Student: Which surface of the target does the binder cover?

Tutor: A patch made mostly of loops, with a little strand, on the phosphatidylethanolamine-binding protein of Dehalococcoides mccartyi. The binder, a nanobody, meets it with its CDR3 loop. Every structure and outcome here is a computed prediction, and none comes from an assay.

Student: The target's sequence is MLLGSSAFACGEYIPRRFSGLGSNISPPVHWMQLPPDTKSLALVLEDPDTSKAFTHWLIYNIPPNRVGLPEAVPTEPNLPDGVRQGLNSEGETGYTGPYPPPNRVHHYHFRLFALDTELKLKASCHQADLLKAMEGHIIDQTDLTGLFVV

The starting nanobody, our first template, is QVQLQESGGGLVMTGGSLRLSCAVSGRTSSLRHVAWFRQAPGKEREFVSGMDLSSGSTYSADSVKDRFTISRDKTKNTVYLQMNSLKPEDTAVYYCAARKGILVRRLFLPNGYRYWGQGTQVTVSS

In silico complex, binder last:
């Protein structure tokens, strides 16, 4: 399983447009080579470079026939086709972009999970709830890392 | 849902005063910040003044710091912007905005706000 973005390559800077300094919208992502038994996908975006890891995006129950997410995914807790979003570390549903403290490069990990089930997890969950719900259901995972500095 | 309704805009002479009101309704218990932004014709929306609703701390742009005061009436669920010593450069549409996010450094950013009022026009004539 592979995860990429048309907006930046792994190890490169996330464009300002997708950050708190720009429009603060989600970047486009795409994936390929899903395991055949995939029933749903989940994506977790986090910045572990803070003293307490910062959750930027929780999105799950993505149908396995999807090949990616477009830019500017709406921030609603419930999206079409059963897709759901959890709370970021700001306490809001959906994506919030990079806006780290100044003068240090931060690493933003887009973690994609292929799951053998849809999750019975209500929208507006916390990251810990999503990770617990995925336990025993992860059949593949991959990572895309972007950089940002203020 | 959270709904914001601004009022109190209008025409005023240079040196005059106005008080803007922002009535906040709906599911308000999770709101953390309320702020006023303004947008002049052909310009970007800019931060004017904001409040952290849990601490009561207030913040104002340097250009208005000595002239504008943000305040809150908890019983009416209303946030005010008192604007004194108005200048022609204060002419703009003024927007009330609210957010649930907790980081103060994002209080100043328009893109950190998901709930917006319709805006109220303030016109300062010479």

Numbering runs sequentially along each chain, without an antibody scheme. What does the binder mutation R114H do to affinity?

Tutor: It sharply reduces predicted affinity. Arg114 forms a salt bridge with the target's Glu92, hydrogen-bonds to the backbone of Thr93 and rests against Thr75. The mutant has no reliable pose. Histidine, shorter and mostly neutral, probably cannot replace that reach and charge.

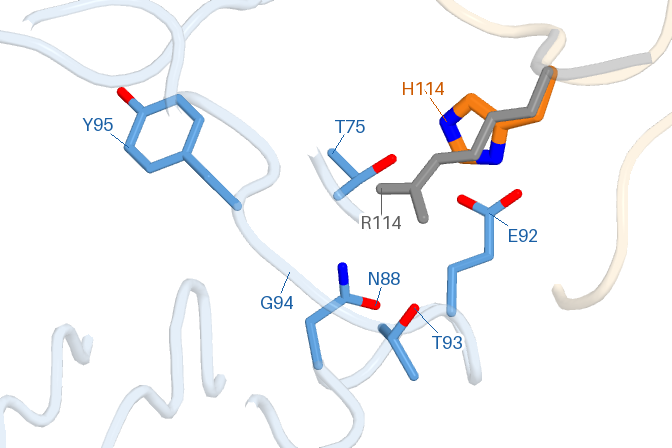
R114H laid onto the template's pose, with the old side chain gray, the new one orange, and target residues including Thr75, Glu92 and Thr93 blue. These views use one predicted model apiece and draw its polar contacts as dashes; some don't hold up in repeat predictions, and the text doesn't count them.

Student: Is the N111G mutant a tighter or looser binder than the template?

Tutor: Tighter, by prediction. Asn111 hydrogen-bonds to the backbone of the target's Gly20 and Gly22 and lies against Asn24. Glycine keeps only the backbone hydrogen bond to Asn24, while the binder's Glu44 gains a salt bridge with the target's Arg16. Perhaps dropping the side chain lets the loop settle more comfortably. This becomes the template.

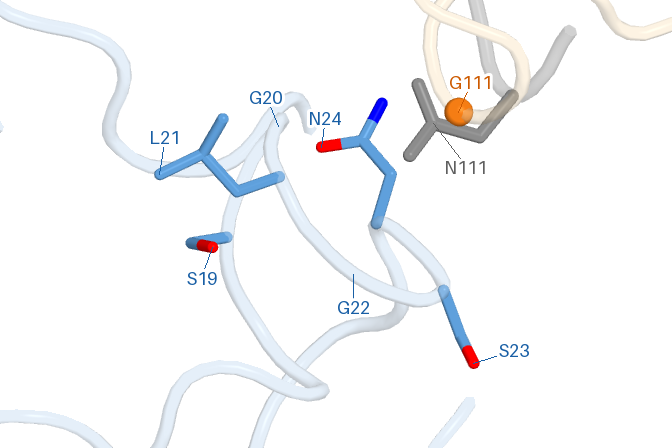
N111G beside the target's Gly20, Gly22 and Asn24.

Student: Would G101Y disrupt binding?

Tutor: Yes, severely, in the model. Gly101 only grazes the target's Glu90 and Glu92, yet with tyrosine no dependable pose emerges. There may be no room for a side chain here.

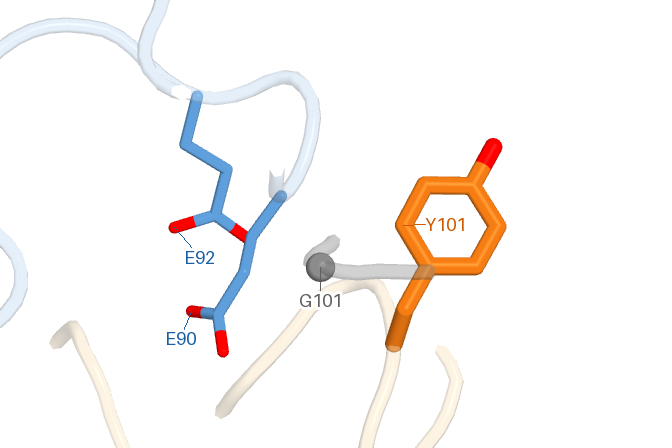
G101Y near the target's Glu90 and Glu92.

Student: How does G112T affect affinity?

Tutor: It raises predicted affinity. Gly112 has no lasting target contact, and threonine just brushes the target's Gly20 and Asn24. The Glu44 salt bridge and Gly111's hydrogen bond both disappear, so contacts don't explain the gain, though threonine might stiffen the loop. The template now carries N111G and G112T.

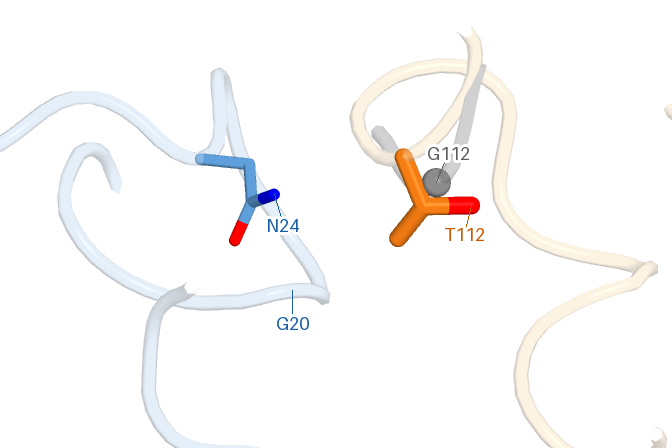
G112T near the target's Gly20 and Asn24.

Student: Does R106Y bind more tightly or more loosely?

Tutor: Far more loosely, the prediction says. Arg106 makes a salt bridge with the target's Glu90 and hydrogen bonds to Thr96 and the Gly97 backbone. Tyrosine still packs against Glu90 and Tyr99 but loses all those polar links, suggesting that filling the space is not enough.

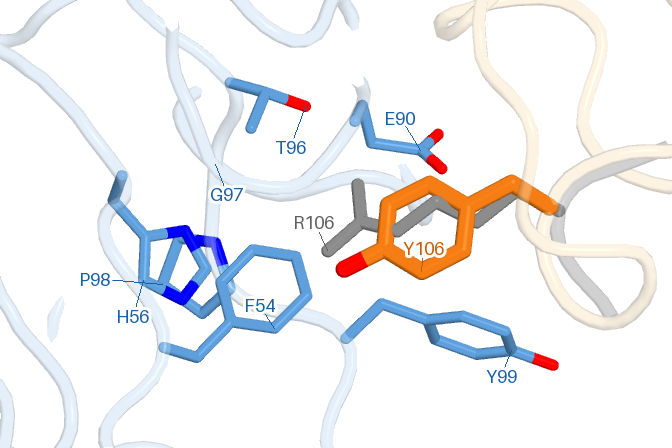
R106Y among the target's Glu90, Thr96, Gly97 and Tyr99.

Student: Would G101N interfere with binding?

Tutor: Yes, predicted binding suffers badly. Glycine's light touch on the target's Glu90 and Glu92 again gives way to an uncertain pose. Since the smaller, polar asparagine fares like tyrosine, this position probably needs glycine's tiny size or its backbone freedom.

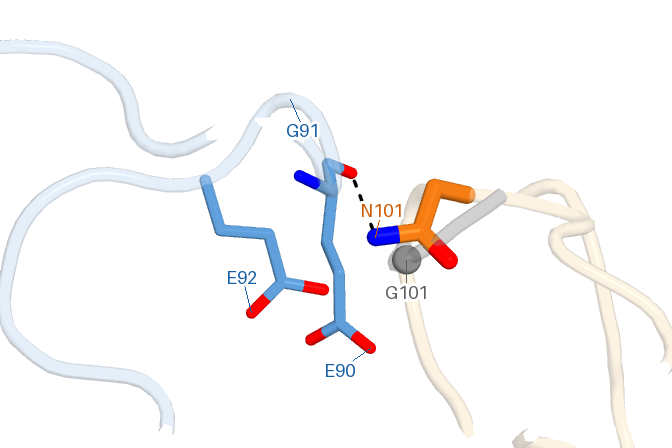
G101N beside the target's Glu90, Gly91 and Glu92.

Student: What happens to affinity with K100Q?

Tutor: Predicted affinity stays about level. Glutamine leans on the target's Glu92 as lysine does, and the binder's Gly101 gains a backbone hydrogen bond to that glutamate. The positive charge seems dispensable, but with no clear gain the template keeps Lys100.

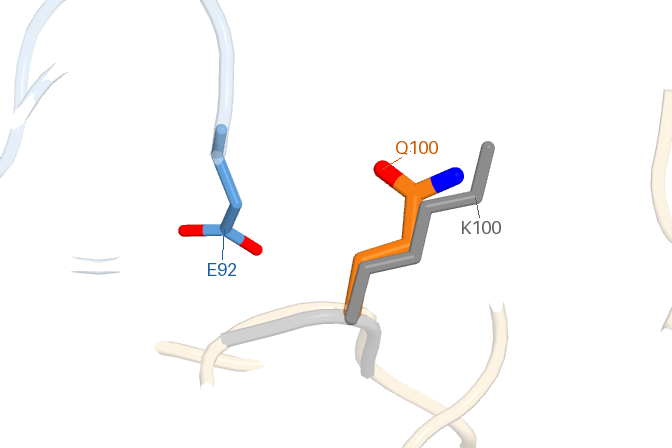
K100Q next to the target's Glu92.

Student: Is R106F tighter or looser than the template?

Tutor: Much looser, as modelled. Phenylalanine preserves the packing on the target's Glu90 and Tyr99 but gives up arginine's salt bridge and hydrogen bonds. The binder's Gly111 regains its bond to Asn24, but Ile102 loses some hold on Glu90, and Arg114 loses a hydrogen bond to Thr75. Both aromatic rings point to a need for arginine's charged, hydrogen-donating tip.

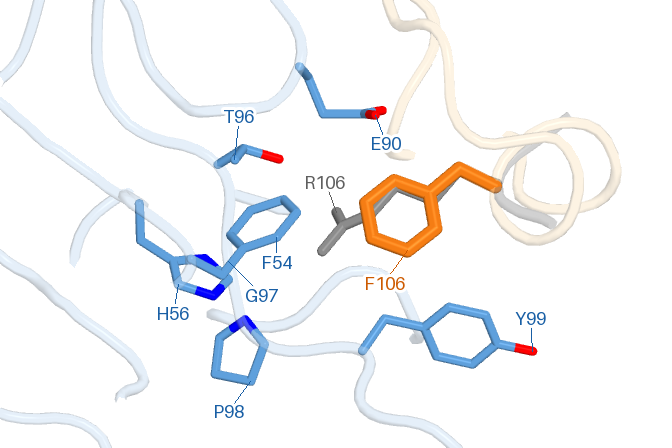
R106F among the target's Glu90, Thr96, Gly97 and Tyr99.

Student: Would I102N disturb binding?

Tutor: Yes, binding is predicted to weaken. Ile102 packs against the target's Glu90 and hydrogen-bonds to it through its backbone. Asparagine keeps the packing but loses the bonds. Branched isoleucine may hold the main chain in the shape they require.

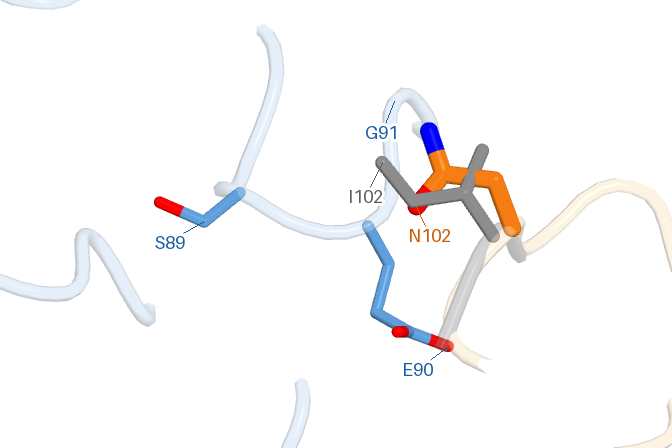
I102N beside the target's Ser89, Glu90 and Gly91.

Student: What does L103S do to affinity?

Tutor: It raises the computed affinity. Serine gives up leucine's packing on the target's Phe54 and Glu90 but retains the backbone hydrogen bond to Glu90. The binder's Gly101 and Arg105 gain hydrogen bonds to Glu92 and the Pro100 backbone, respectively, so a smaller residue may let its neighbors seat better. L103S joins the template.

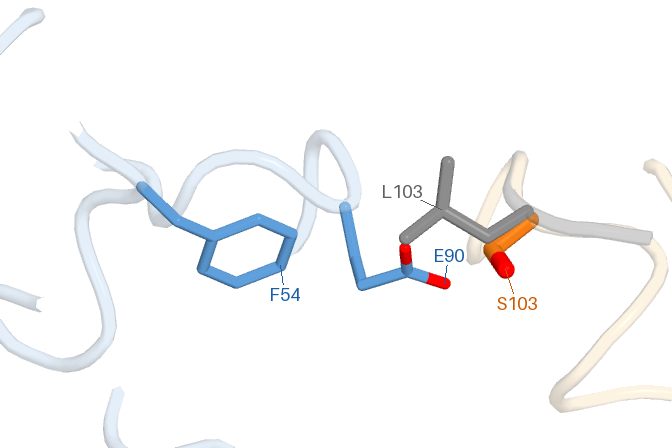
L103S with the target's Phe54 and Glu90.

Student: Is the T112I mutant tighter or looser?

Tutor: Much looser, by prediction. Isoleucine skims the target's Gly20 and Asn24 as threonine does, plus Thr96. The binder's Lys100 and Gly111 gain backbone hydrogen bonds, but Ile102 loses one to Glu90 and Arg105 loses its bond to Pro100. Both side chains are branched, so extra bulk or the missing hydroxyl may be what shifts the loop.

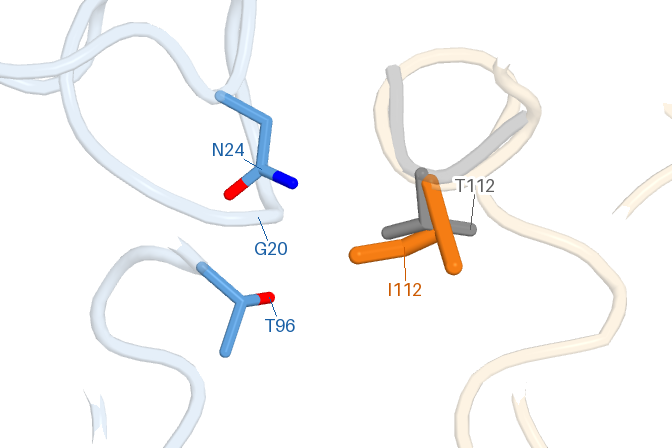
T112I near the target's Gly20, Asn24 and Thr96.

Student: Would R105E disrupt binding?

Tutor: Yes, the model has it binding more weakly. Arg105 lies against the target's Tyr99 and hydrogen-bonds to the backbone of Tyr99 and Pro100. Glutamate hardly reaches Tyr99 and cannot donate to backbone carbonyls, which likely explains the drop.

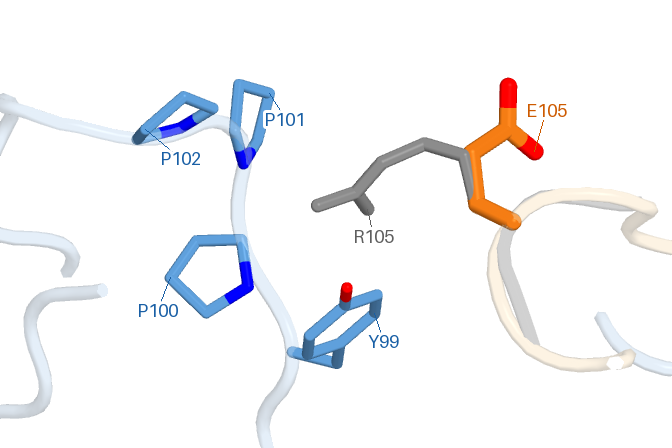
R105E along the target's Tyr99, Pro100 and Pro101.

Student: How does L109P change affinity?

Tutor: It greatly reduces predicted affinity. Leu109 sits against the target's Gly20 and Tyr99, whereas proline keeps only Tyr99. The binder's Arg105 and Gly111 pick up contacts, but Arg106 loses its salt bridge with Glu90 and Gly101 its bond to Glu92. Proline's rigid ring probably distorts the loop.

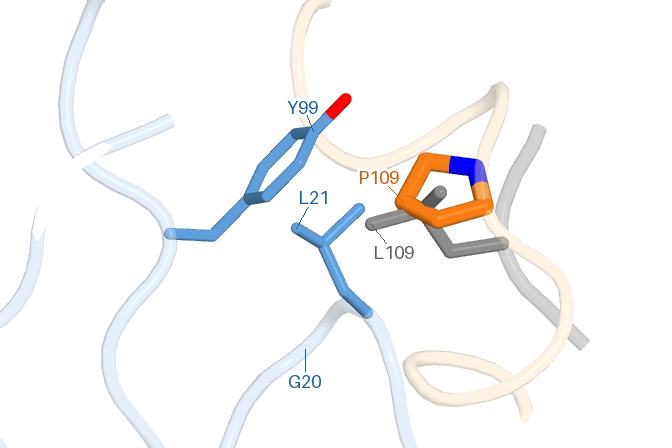
L109P with the target's Gly20, Leu21 and Tyr99.

Student: Does K100R bind more tightly or more loosely?

Tutor: Neither, as predicted affinity roughly matches the template's. Arginine rests on the target's Glu92 just as lysine does, with no new salt bridge. All three long, polar side chains seem to serve alike, and Lys100 stays.

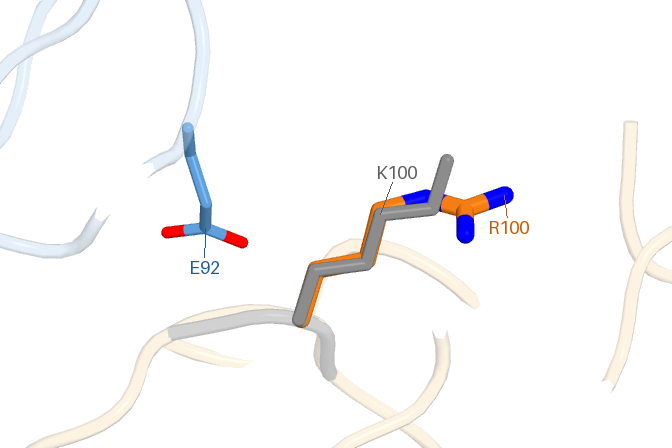
K100R next to the target's Glu92.

Student: Would G111E disturb binding?

Tutor: Yes, predicted binding falls steeply. Gly111 lightly touches the target's Gly22, Ser23 and Asn24, and with glutamate the complex has no trustworthy pose. Glycine beats both asparagine and glutamate, suggesting a cramped spot where length and charge are especially costly.

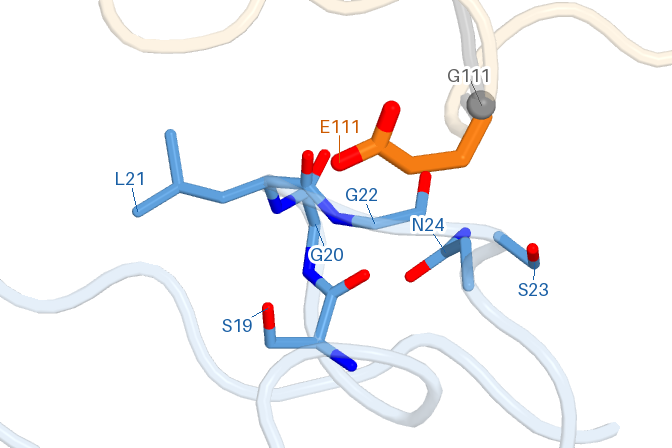
G111E laid onto the template's pose, beside the target's Gly22, Ser23 and Asn24.

Student: Which design comes out best overall?

Tutor: The one carrying L103S, N111G and G112T. It is predicted to bind far better than the start, with a confidently modelled interface.

Its sequence is QVQLQESGGGLVMTGGSLRLSCAVSGRTSSLRHVAWFRQAPGKEREFVSGMDLSSGSTYSADSVKDRFTISRDKTKNTVYLQMNSLKPEDTAVYYCAARKGISVRRLFLPGTYRYWGQGTQVTVSS

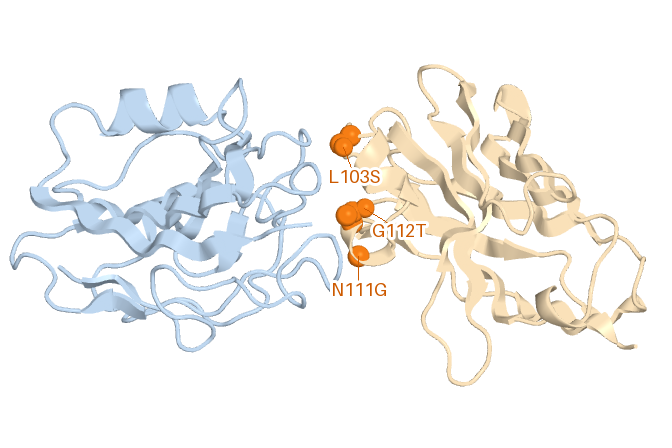
The whole final complex, with the target pale blue, the binder pale orange and the side chains that differ from the start as orange spheres.

Student: So what does this target want from a binder?

Tutor: The predictions favor arginines facing its two glutamates: the binder's Arg106 at Glu90, and Arg114 at Glu92. Arg99 also pairs with Glu90, though no mutant tests it. They favor Arg105 to bond with the backbone of the target's Tyr99 and Pro100, and Leu109 to pack on Gly20 and Tyr99.

The binder's main chain from 101 to 103 also bonds to those glutamates, and does best with glycine, isoleucine and serine, in that order. Glycine suits 111, threonine suits 112, and 100 accepts lysine, glutamine or arginine.

The predictions argue against aromatic rings at 106, histidine at 114, glutamate at 105, asparagine at 102, proline at 109, and added bulk at 101, 111 or 112, where even a faint contact leaves little freedom.